Researcher: The target is the copper chaperone PCu(A)C from Sphingomonadales: MRRLFVPTSAALLLMLAGCDAPNAQGNAAAGGNEAAVIAQSGGIGISNAFVRLPAVAGRPGAAYFTLRNEGEARILASVSSSKAKRAEIHESKMEGGMMRMAKLENLPLPAGATTTLASGGLHIMLFDLDPALKAGDSVPLTLEFADGDSLRMEAIAQTVAGSAGGH

The starting nanobody, numbered sequentially along its chain, is: QVQLQESGGGLVQAGGSLRLSCAASGRTLSTYAMGWFRQAPGTEREFVAAIMWSNGITYYADSVKGRFTISIDKAKNTVYLQMNSLKPEDTAVYYCAAEKVDYGDSGIAYWGQGTQVTVSS

Predicted structure:
């Protein structure tokens, strides 16, 4: 004879707290939907890569991406693109009410850390971008590490967000 | 191209509260940091608070930390400054400001016209 138990399953109540684990900022949730890795090599994984095109031709653009280093500590020595004449690693900071940018000679990538290049912080300045680039175009980026390795990836070109209310 | 209009200033007694609003028009603010500055007569304009439009990160001058809160409503294209525990020293014209982020040029790109806040003892 089959017994249908609906355990009142106090067991149902608890486990949901675990999926809120504080890795939403540091690490993508391993078991949930996470940003797709678009390039990886040597323990380095890249996701969420895009290039903000300048609103006025001739002004600099910016590249943003998330870098997960699951390997040993590394140093990002430089970035380049065949679509830009120069690229520089920069950091923006708010000082005295003003956003100030400083060029970094390199970017340390601690072992096991996620490094996020995002607006208002770390980013790649792209100078003299190909004026033919449009939203949706692929922009190749090459990351050069201090040990001589490199990683190639494709970022998606974007304009500044469109209309108010658009995302 | 961005126009900024402040409102919500006025006279309030010390210990009171006010909320300033700054309505933005003309374009999206996704590449901007929005902020508040203030100026009392005979002084330099000083920073009060700022917020990154895209990610909501906030910054405060030491003199207002714990008393003032900056926030945004993206649907209304509006920045707020909630001012609590007001002191006579907070008396000033308050200006909304916008500056571009990660652009290479420094400085405030747009200013509002200002709104007077007067805190009486």
């Amino acid at each position: 004879m089959r017994r249908l138990f609906v355990p009142t399953s106090a067991a149902l109540l608890l486990m949901l707290a675990g999926c809120d684990a504080p890795n939403a900022q540091g690490n993508a949730a391993a078991g949930g939907n996470e940003a797709a890795v678009i390039a990886q090599s040597g323990g380095i994984g890249i996701s969420n890569a895009f290039v903000r095109l300048p609103a006025v031709a001739g002004r600099p653009g910016a590249a943003y991406f998330t870098l997960r280093n699951e390997g040993e500590a590394r140093i990002l020595a430089s970035v380049s693109s065949s679509k830009a004449k120069r690229a520089e690693i920069h950091e923006s900071k708010m000082e005295g009410g003003m956003m100030r940018m400083a060029k970094l000679e390199n970017l340390p990538l601690p072992a096991g850390a996620t490094t996020t290049l995002a607006s208002g912080g770390l980013h790649i300045m792209l100078f003299d971008l190909d004026p033919a680039l449009k939203a949706g175009d692929s922009v190749p980026l090459t990351l050069e590490f201090a040990d001589g390795d490199s990683l190639r990836m494709e970022a998606i070109a974007q304009t500044v967000a469109g209309s108010a209310g658009g995302h | 191209q961005v126009q900024l209009q402040e409102s919500g200033g006025g006279l309030v007694q010390a210990g009171g509260s006010l909320r300033l609003s700054c309505a933005a028009s003309g374009r999206t603010l996704s590449t901007y940091a929005m902020g508040w500055f203030r100026q009392a007569p005979g002084t330099e304009r000083e920073f009060v608070a700022a917020i990154m439009w895209s990610n909501g990160i906030t910054y405060y001058a030491d003199s207002v930390k714990g008393r003032f809160t900056i926030s945004i409503d993206k649907a209304k294209n509006t920045v707020y400054l909630q001012m609590n525990s007001l002191k006579p020293e907070d008396t000033a014209v308050y200006y909304c400001a916008a500056e571009k982020v990660d652009y290479g040029d420094s400085g405030i790109a747009y200013w509002g016209q200002g709104t007077q806040v007067t805190v009486s003892s």

Modeller: All structures and outcomes here are computed, and none is measured.

Researcher: What do Ala33Leu and Ala109Val do? Ala33 in CDR1 grazes target Met94 and Met99, while Ala109 in CDR3 has no stable contact.

Modeller: The variant is predicted to bind far worse, and no reliable pose emerges to explain why. The starting design remains the running best.

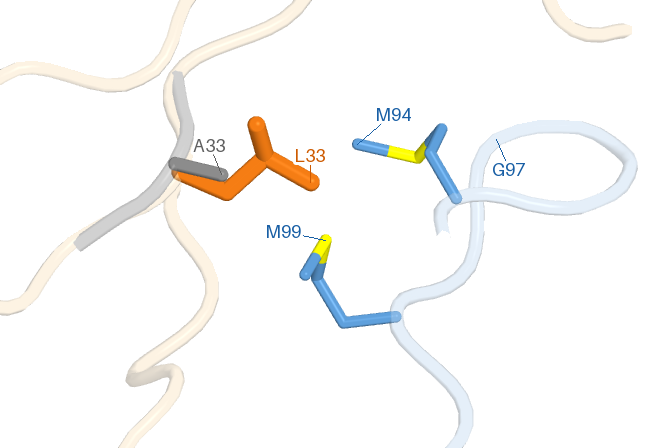
Ala33Leu overlaid on the earlier pose near Met94, Gly97 and Met99, with the old side chain gray, the new orange and target residues blue. Only one of the repeated predictions is pictured each time, with dashes for its possible hydrogen bonds; the description keeps to bonds found in a majority of the models.

Researcher: And Glu99Gln with Lys100Phe, in CDR3? Glu99 packs against target Met98 and Met99 and hydrogen-bonds to the latter's backbone. Lys100 only brushes Met99.

Modeller: Computed binding goes up, making this the running best. Gln99 keeps those contacts and adds a bond to target Gly97's backbone, while Phe100 remains peripheral. Glutamine's amide can donate hydrogen bonds and may suit this uncharged patch, though either change could be responsible.

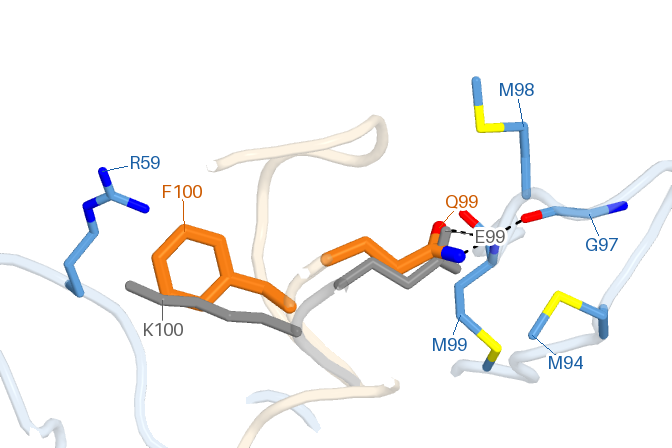
Glu99Gln and Lys100Phe near target Arg59, Gly97, Met98 and Met99.

Researcher: What about Thr28Gln and Tyr103Phe? Thr28 in CDR1 skims target Val160 and Ala161, and Tyr103 in CDR3 rests on target Arg59.

Modeller: The design ranks about the same, so neither is kept. Gln28 meets target Ala55 and Val160, and Phe103 meets Ala62 and Met125. Binder Thr31 and Val101 lose contacts with target Arg52, so gains and losses may cancel.

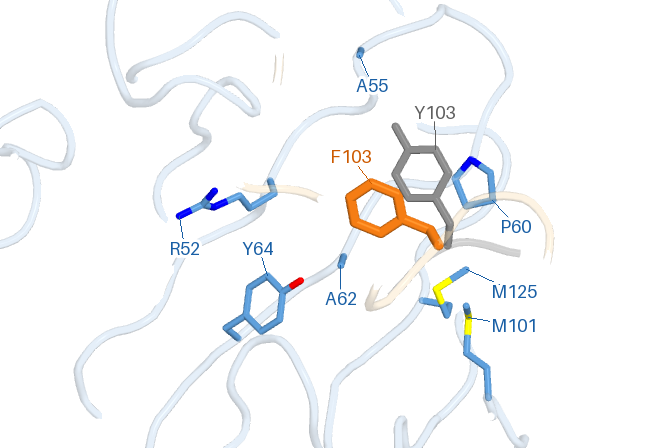
Tyr103Phe near target Arg52, Ala62 and Met125.

Researcher: Suppose Thr31Asn accompanies Ala33Leu and Ala109Val? Thr31 in CDR1 lies against target Arg52 and Val160, and the alanines touch little.

Modeller: This is expected to be a stronger binder and becomes the running best. The pose shifts, and Asn31 hydrogen-bonds to target Arg52, Tyr64 and Ser119. Leu33 packs against target Met94, Met98 and Met99, and Val109 against Met98, although Gln99 loses its bond to target Gly97. The same hydrophobic pair fares badly in the first step, so its fit probably depends on Asn31, the changes at 99 and 100, or both.

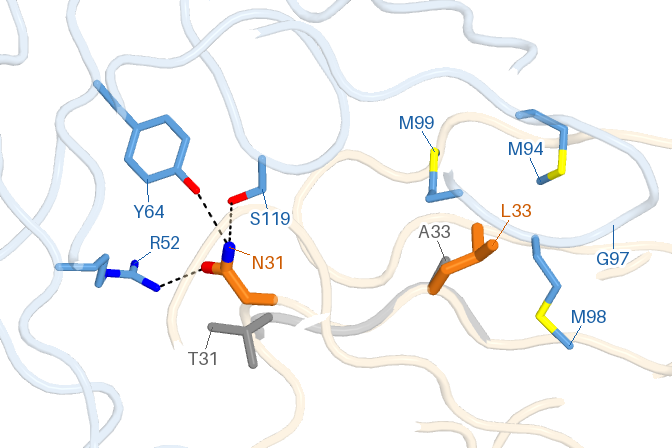
Thr31Asn and Ala33Leu near target Arg52, Tyr64, Ser119 and Met98, with the old binder overlaid on the new pose.

Researcher: How do Leu33Glu, Tyr59His and Gly104Leu fare? Leu33 touches those three methionines, and Tyr59 in CDR2 shares Met94 and Met99. Gly104 in CDR3 forms a backbone hydrogen bond with target Pro60.

Modeller: The predicted effect is strongly negative, with no dependable pose. A charge among methionines is a plausible cause, as is crowding where the glycine sits.

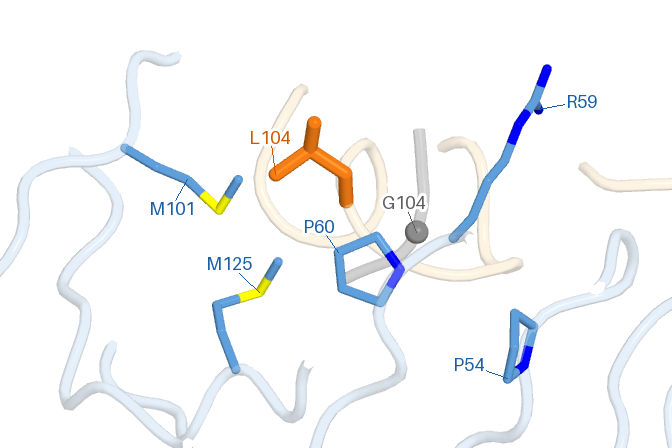
Gly104Leu near target Pro54, Arg59 and Pro60.

Researcher: What of Leu33Trp, with Asn55Ile and Ile57Met in CDR2? Leu33 sits on the methionines, Asn55 bonds to target Ser119's backbone, and Ile57 has no lasting contact.

Modeller: That ranks far worse and yields no trustworthy pose. Tryptophan may be too bulky, and isoleucine's side chain cannot replace the hydrogen bond.

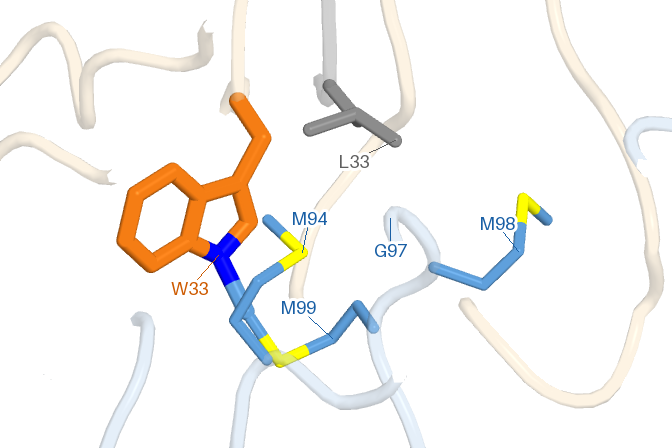
Leu33Trp near target Met94, Met98 and Met99.

Researcher: And Leu33Met, Tyr59Leu and Ser106Asn? The first two positions cover the methionine patch, while Ser106 in CDR3 grazes target Met101.

Modeller: Computed binding drops sharply, leaving the pose uncertain. Both replacements on the patch are hydrophobic, so shape may matter as well as greasiness.

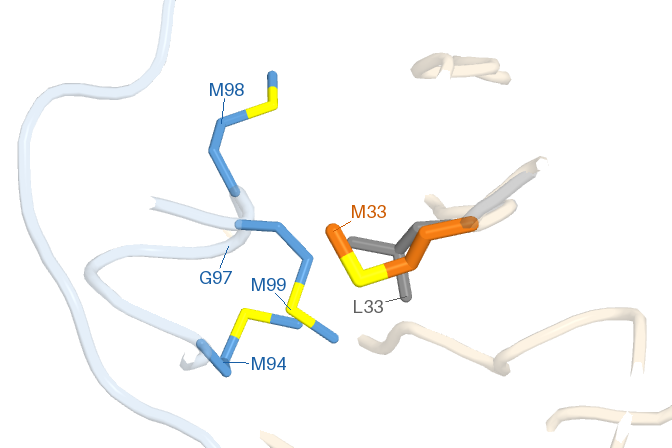
Leu33Met overlaid on the earlier pose near target Met94, Met98 and Met99.

Researcher: What happens with Leu33Asp, Tyr59Gly and Gly107Asn? Leu33 and Tyr59 both touch target Met94 and Met99, and Gly107 in CDR3 has no steady partner.

Modeller: A much weaker binder is expected, with no convincing pose. Adding a charge and removing a ring probably strips the methionines of their nonpolar cover.

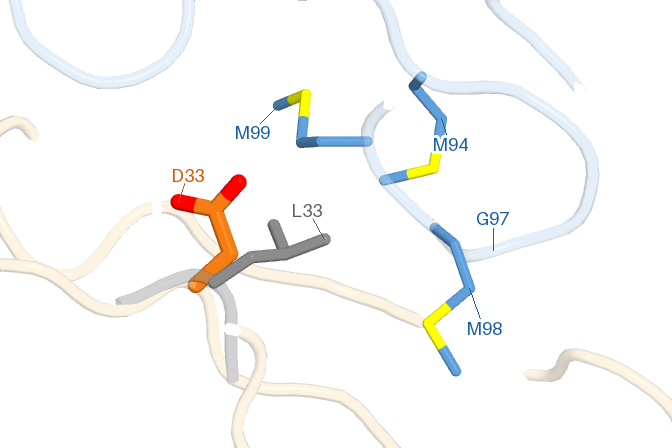
Leu33Asp overlaid on the earlier pose near target Met94, Met98 and Met99.

Researcher: How about Leu33Val with Asp102Glu? Leu33 contacts the methionines. Asp102 in CDR3 hydrogen-bonds to target Tyr64, Ser92 and Gly120's backbone, bonds to His123 through its own backbone, and packs against Ser119 and His123.

Modeller: It is predicted to bind far worse. In a shifted pose, Val33 hardly reaches the methionines and Glu102 keeps only the bond to target Tyr64. Valine seems too short and glutamate too long, though their effects are not separated.

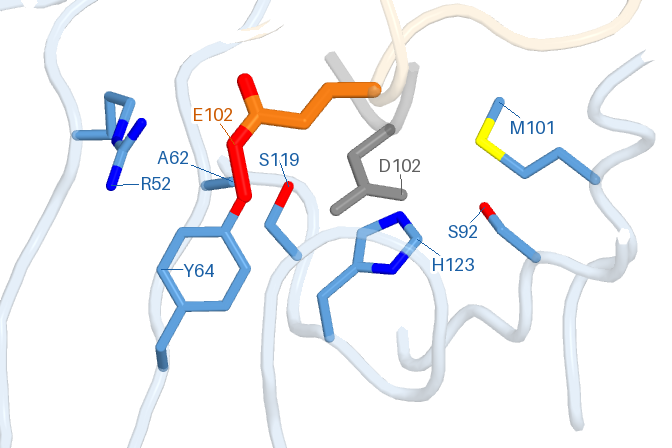
Asp102Glu near target Tyr64, Ser92, Ser119 and His123.

Researcher: And Tyr59Phe, Asp102Tyr and Tyr103Trp? Tyr59 touches two methionines, Asp102 holds its polar network, and Tyr103 now lies against target Arg52, Pro60, Gly61 and Ala62.

Modeller: This ranks far worse. The binder moves, leaving Phe59 on target Met94 alone, Tyr102 against Arg52 and Trp103 just brushing Met101. Losing the aspartate's hydrogen bonds is a likely contributor.

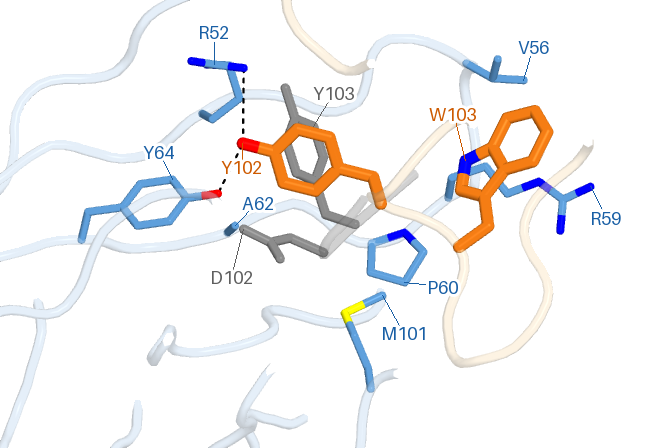
Asp102Tyr and Tyr103Trp near target Arg52, Pro60, Tyr64 and Met101.

Researcher: What do Asp102Val and Gly104Lys do? The old residues bond to the target's Tyr64 and Ser92 site and its Pro60 backbone, respectively.

Modeller: Computed binding falls steeply, and no pose is credible. Valine's side chain cannot hydrogen-bond, and lysine may be repelled by target Arg59.

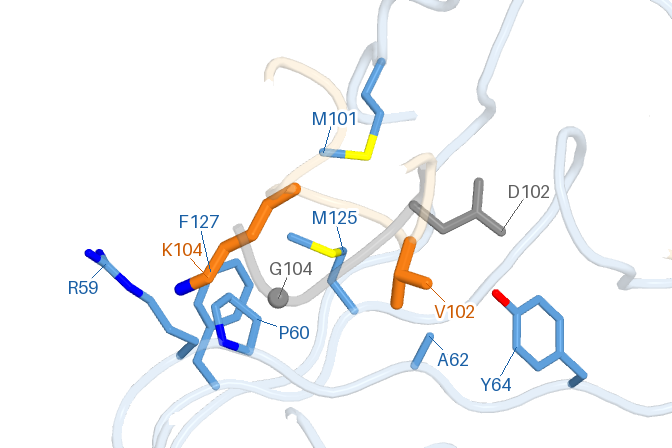
Asp102Val and Gly104Lys overlaid on the earlier pose near target Arg59, Pro60 and Tyr64.

Researcher: What if Asn31Thr and Gln99Glu restore two starting residues? Asn31 bonds to target Arg52, Tyr64 and Ser119, while Gln99 touches Met98 and Met99.

Modeller: The predicted effect is heavily negative, without a reliable pose. This is the first step's variant plus Phe100, suggesting that Leu33 and Val109 need at least one of the two amides.

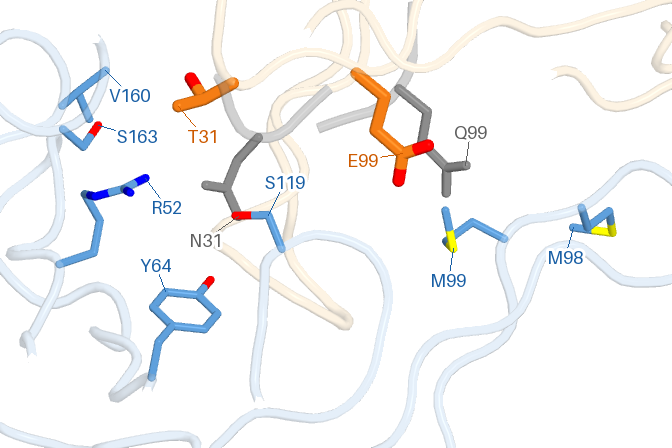
Gln99Glu and Asn31Thr near target Arg52, Tyr64, Met98 and Met99.

Researcher: And Asn31Met with Asp102Val? Both old residues hydrogen-bond to target Tyr64 and its neighbours.

Modeller: The result is expected to be a far weaker binder, and its placement is unresolved. Two nonpolar replacements presumably leave that polar site without partners.

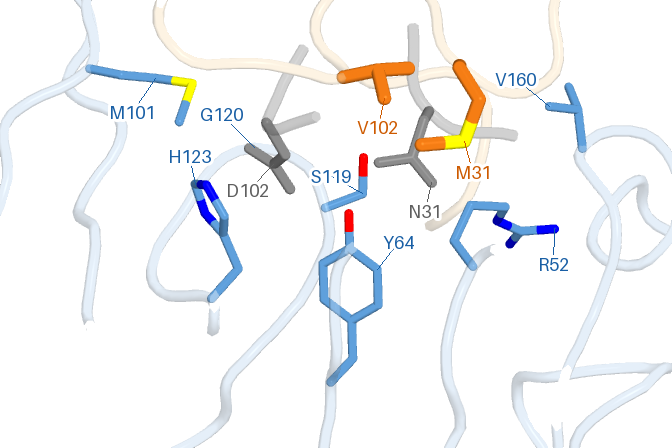
Asp102Val and Asn31Met near target Arg52, Tyr64, Ser119 and His123.

Researcher: How does Asn31Ile with Tyr103Gly fare? Asn31 has three hydrogen-bond partners, and Tyr103 covers target Arg52 and Pro60 through Ala62.

Modeller: It ranks worse. Ile31 finds no stable contact, Gly103 only skims the target, and the altered pose brings binder Arg27 near the like-charged target Arg59. New contacts from binder Tyr32 to target Met99 and Gly120 may soften the loss.

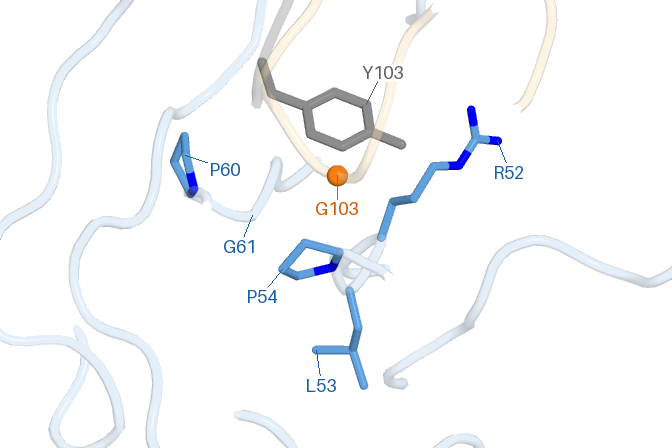
Tyr103Gly near target Arg52, Pro60 and Gly61, with the old binder overlaid on the new pose.

Researcher: What about Ser30Arg and Tyr59Leu? Ser30 in CDR1 hydrogen-bonds to target Arg52, and Tyr59 spans target Met94 and Met99.

Modeller: The pair is predicted to bind much worse. Arg30 merely grazes target Ala161, and Leu59 retains only Met94. As the pose shifts, binder Asn31 and Asp102 each lose a hydrogen bond. Repulsion between the arginines or reduced methionine coverage could be responsible.

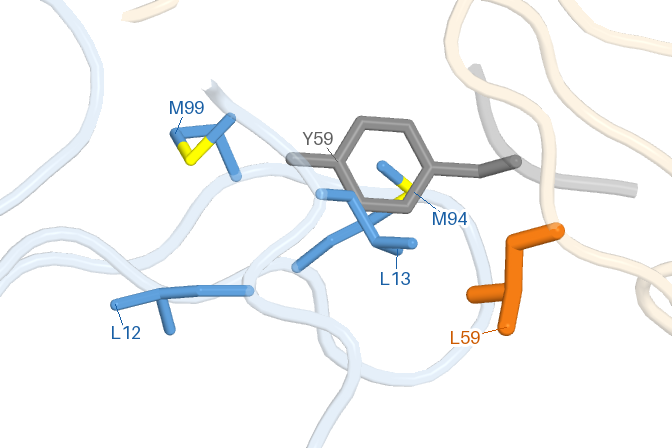
Tyr59Leu near target Met94 and Met99.

Researcher: And Thr28Leu with Asp102Tyr? Thr28 now touches target Ala164, and Asp102 sits in its hydrogen-bond network.

Modeller: Computed binding goes down a long way. The binder shifts, Leu28 has no consistent contact, and Tyr102 again rests on target Arg52. The ring probably cannot fit where aspartate does.

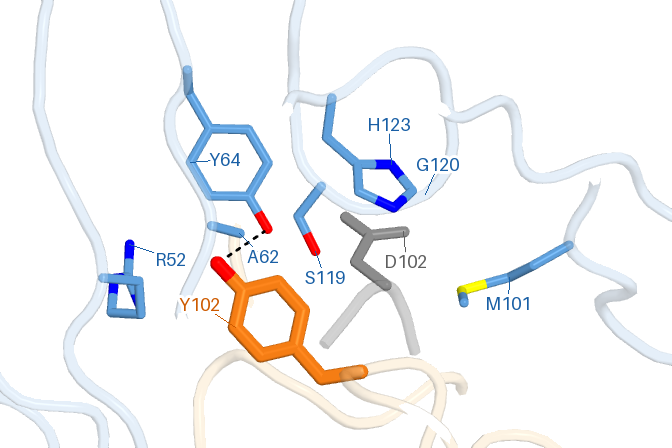
Asp102Tyr near target Arg52, Tyr64, Ser119 and His123.

Researcher: Which design is best overall?

Modeller: The one from the fourth step, carrying Thr31Asn, Ala33Leu, Glu99Gln, Lys100Phe and Ala109Val. It ranks better than the start, with moderate confidence in its predicted interface.

Its sequence is: QVQLQESGGGLVQAGGSLRLSCAASGRTLSNYLMGWFRQAPGTEREFVAAIMWSNGITYYADSVKGRFTISIDKAKNTVYLQMNSLKPEDTAVYYCAAQFVDYGDSGIVYWGQGTQVTVSS

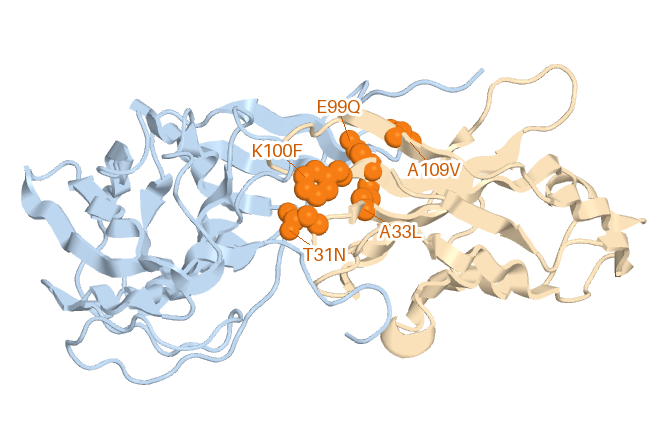
The final complex, with the target pale blue, the binder pale orange and changed side chains as orange spheres.

Researcher: What does this target want from a binder?

Modeller: The predictions favor small hydrogen-bonding side chains at the target's polar site around Arg52, Tyr64, Ser92 and Ser119, supplied by binder Ser30, Asn31, Asn55 and Asp102. They favor uncharged, well-fitted cover for target Met94, Met98 and Met99, from binder Leu33, Tyr59, Gln99 and Val109, backed by framework Phe37 and Trp111. Beside target Pro60, they favor an aromatic ring at binder position 103 and glycine at 104.

They disfavor charge or a different size at binder position 33, nonpolar residues at 31, and every tested replacement of Tyr59 or Asp102. Every step combines changes, so these individual preferences remain inferences.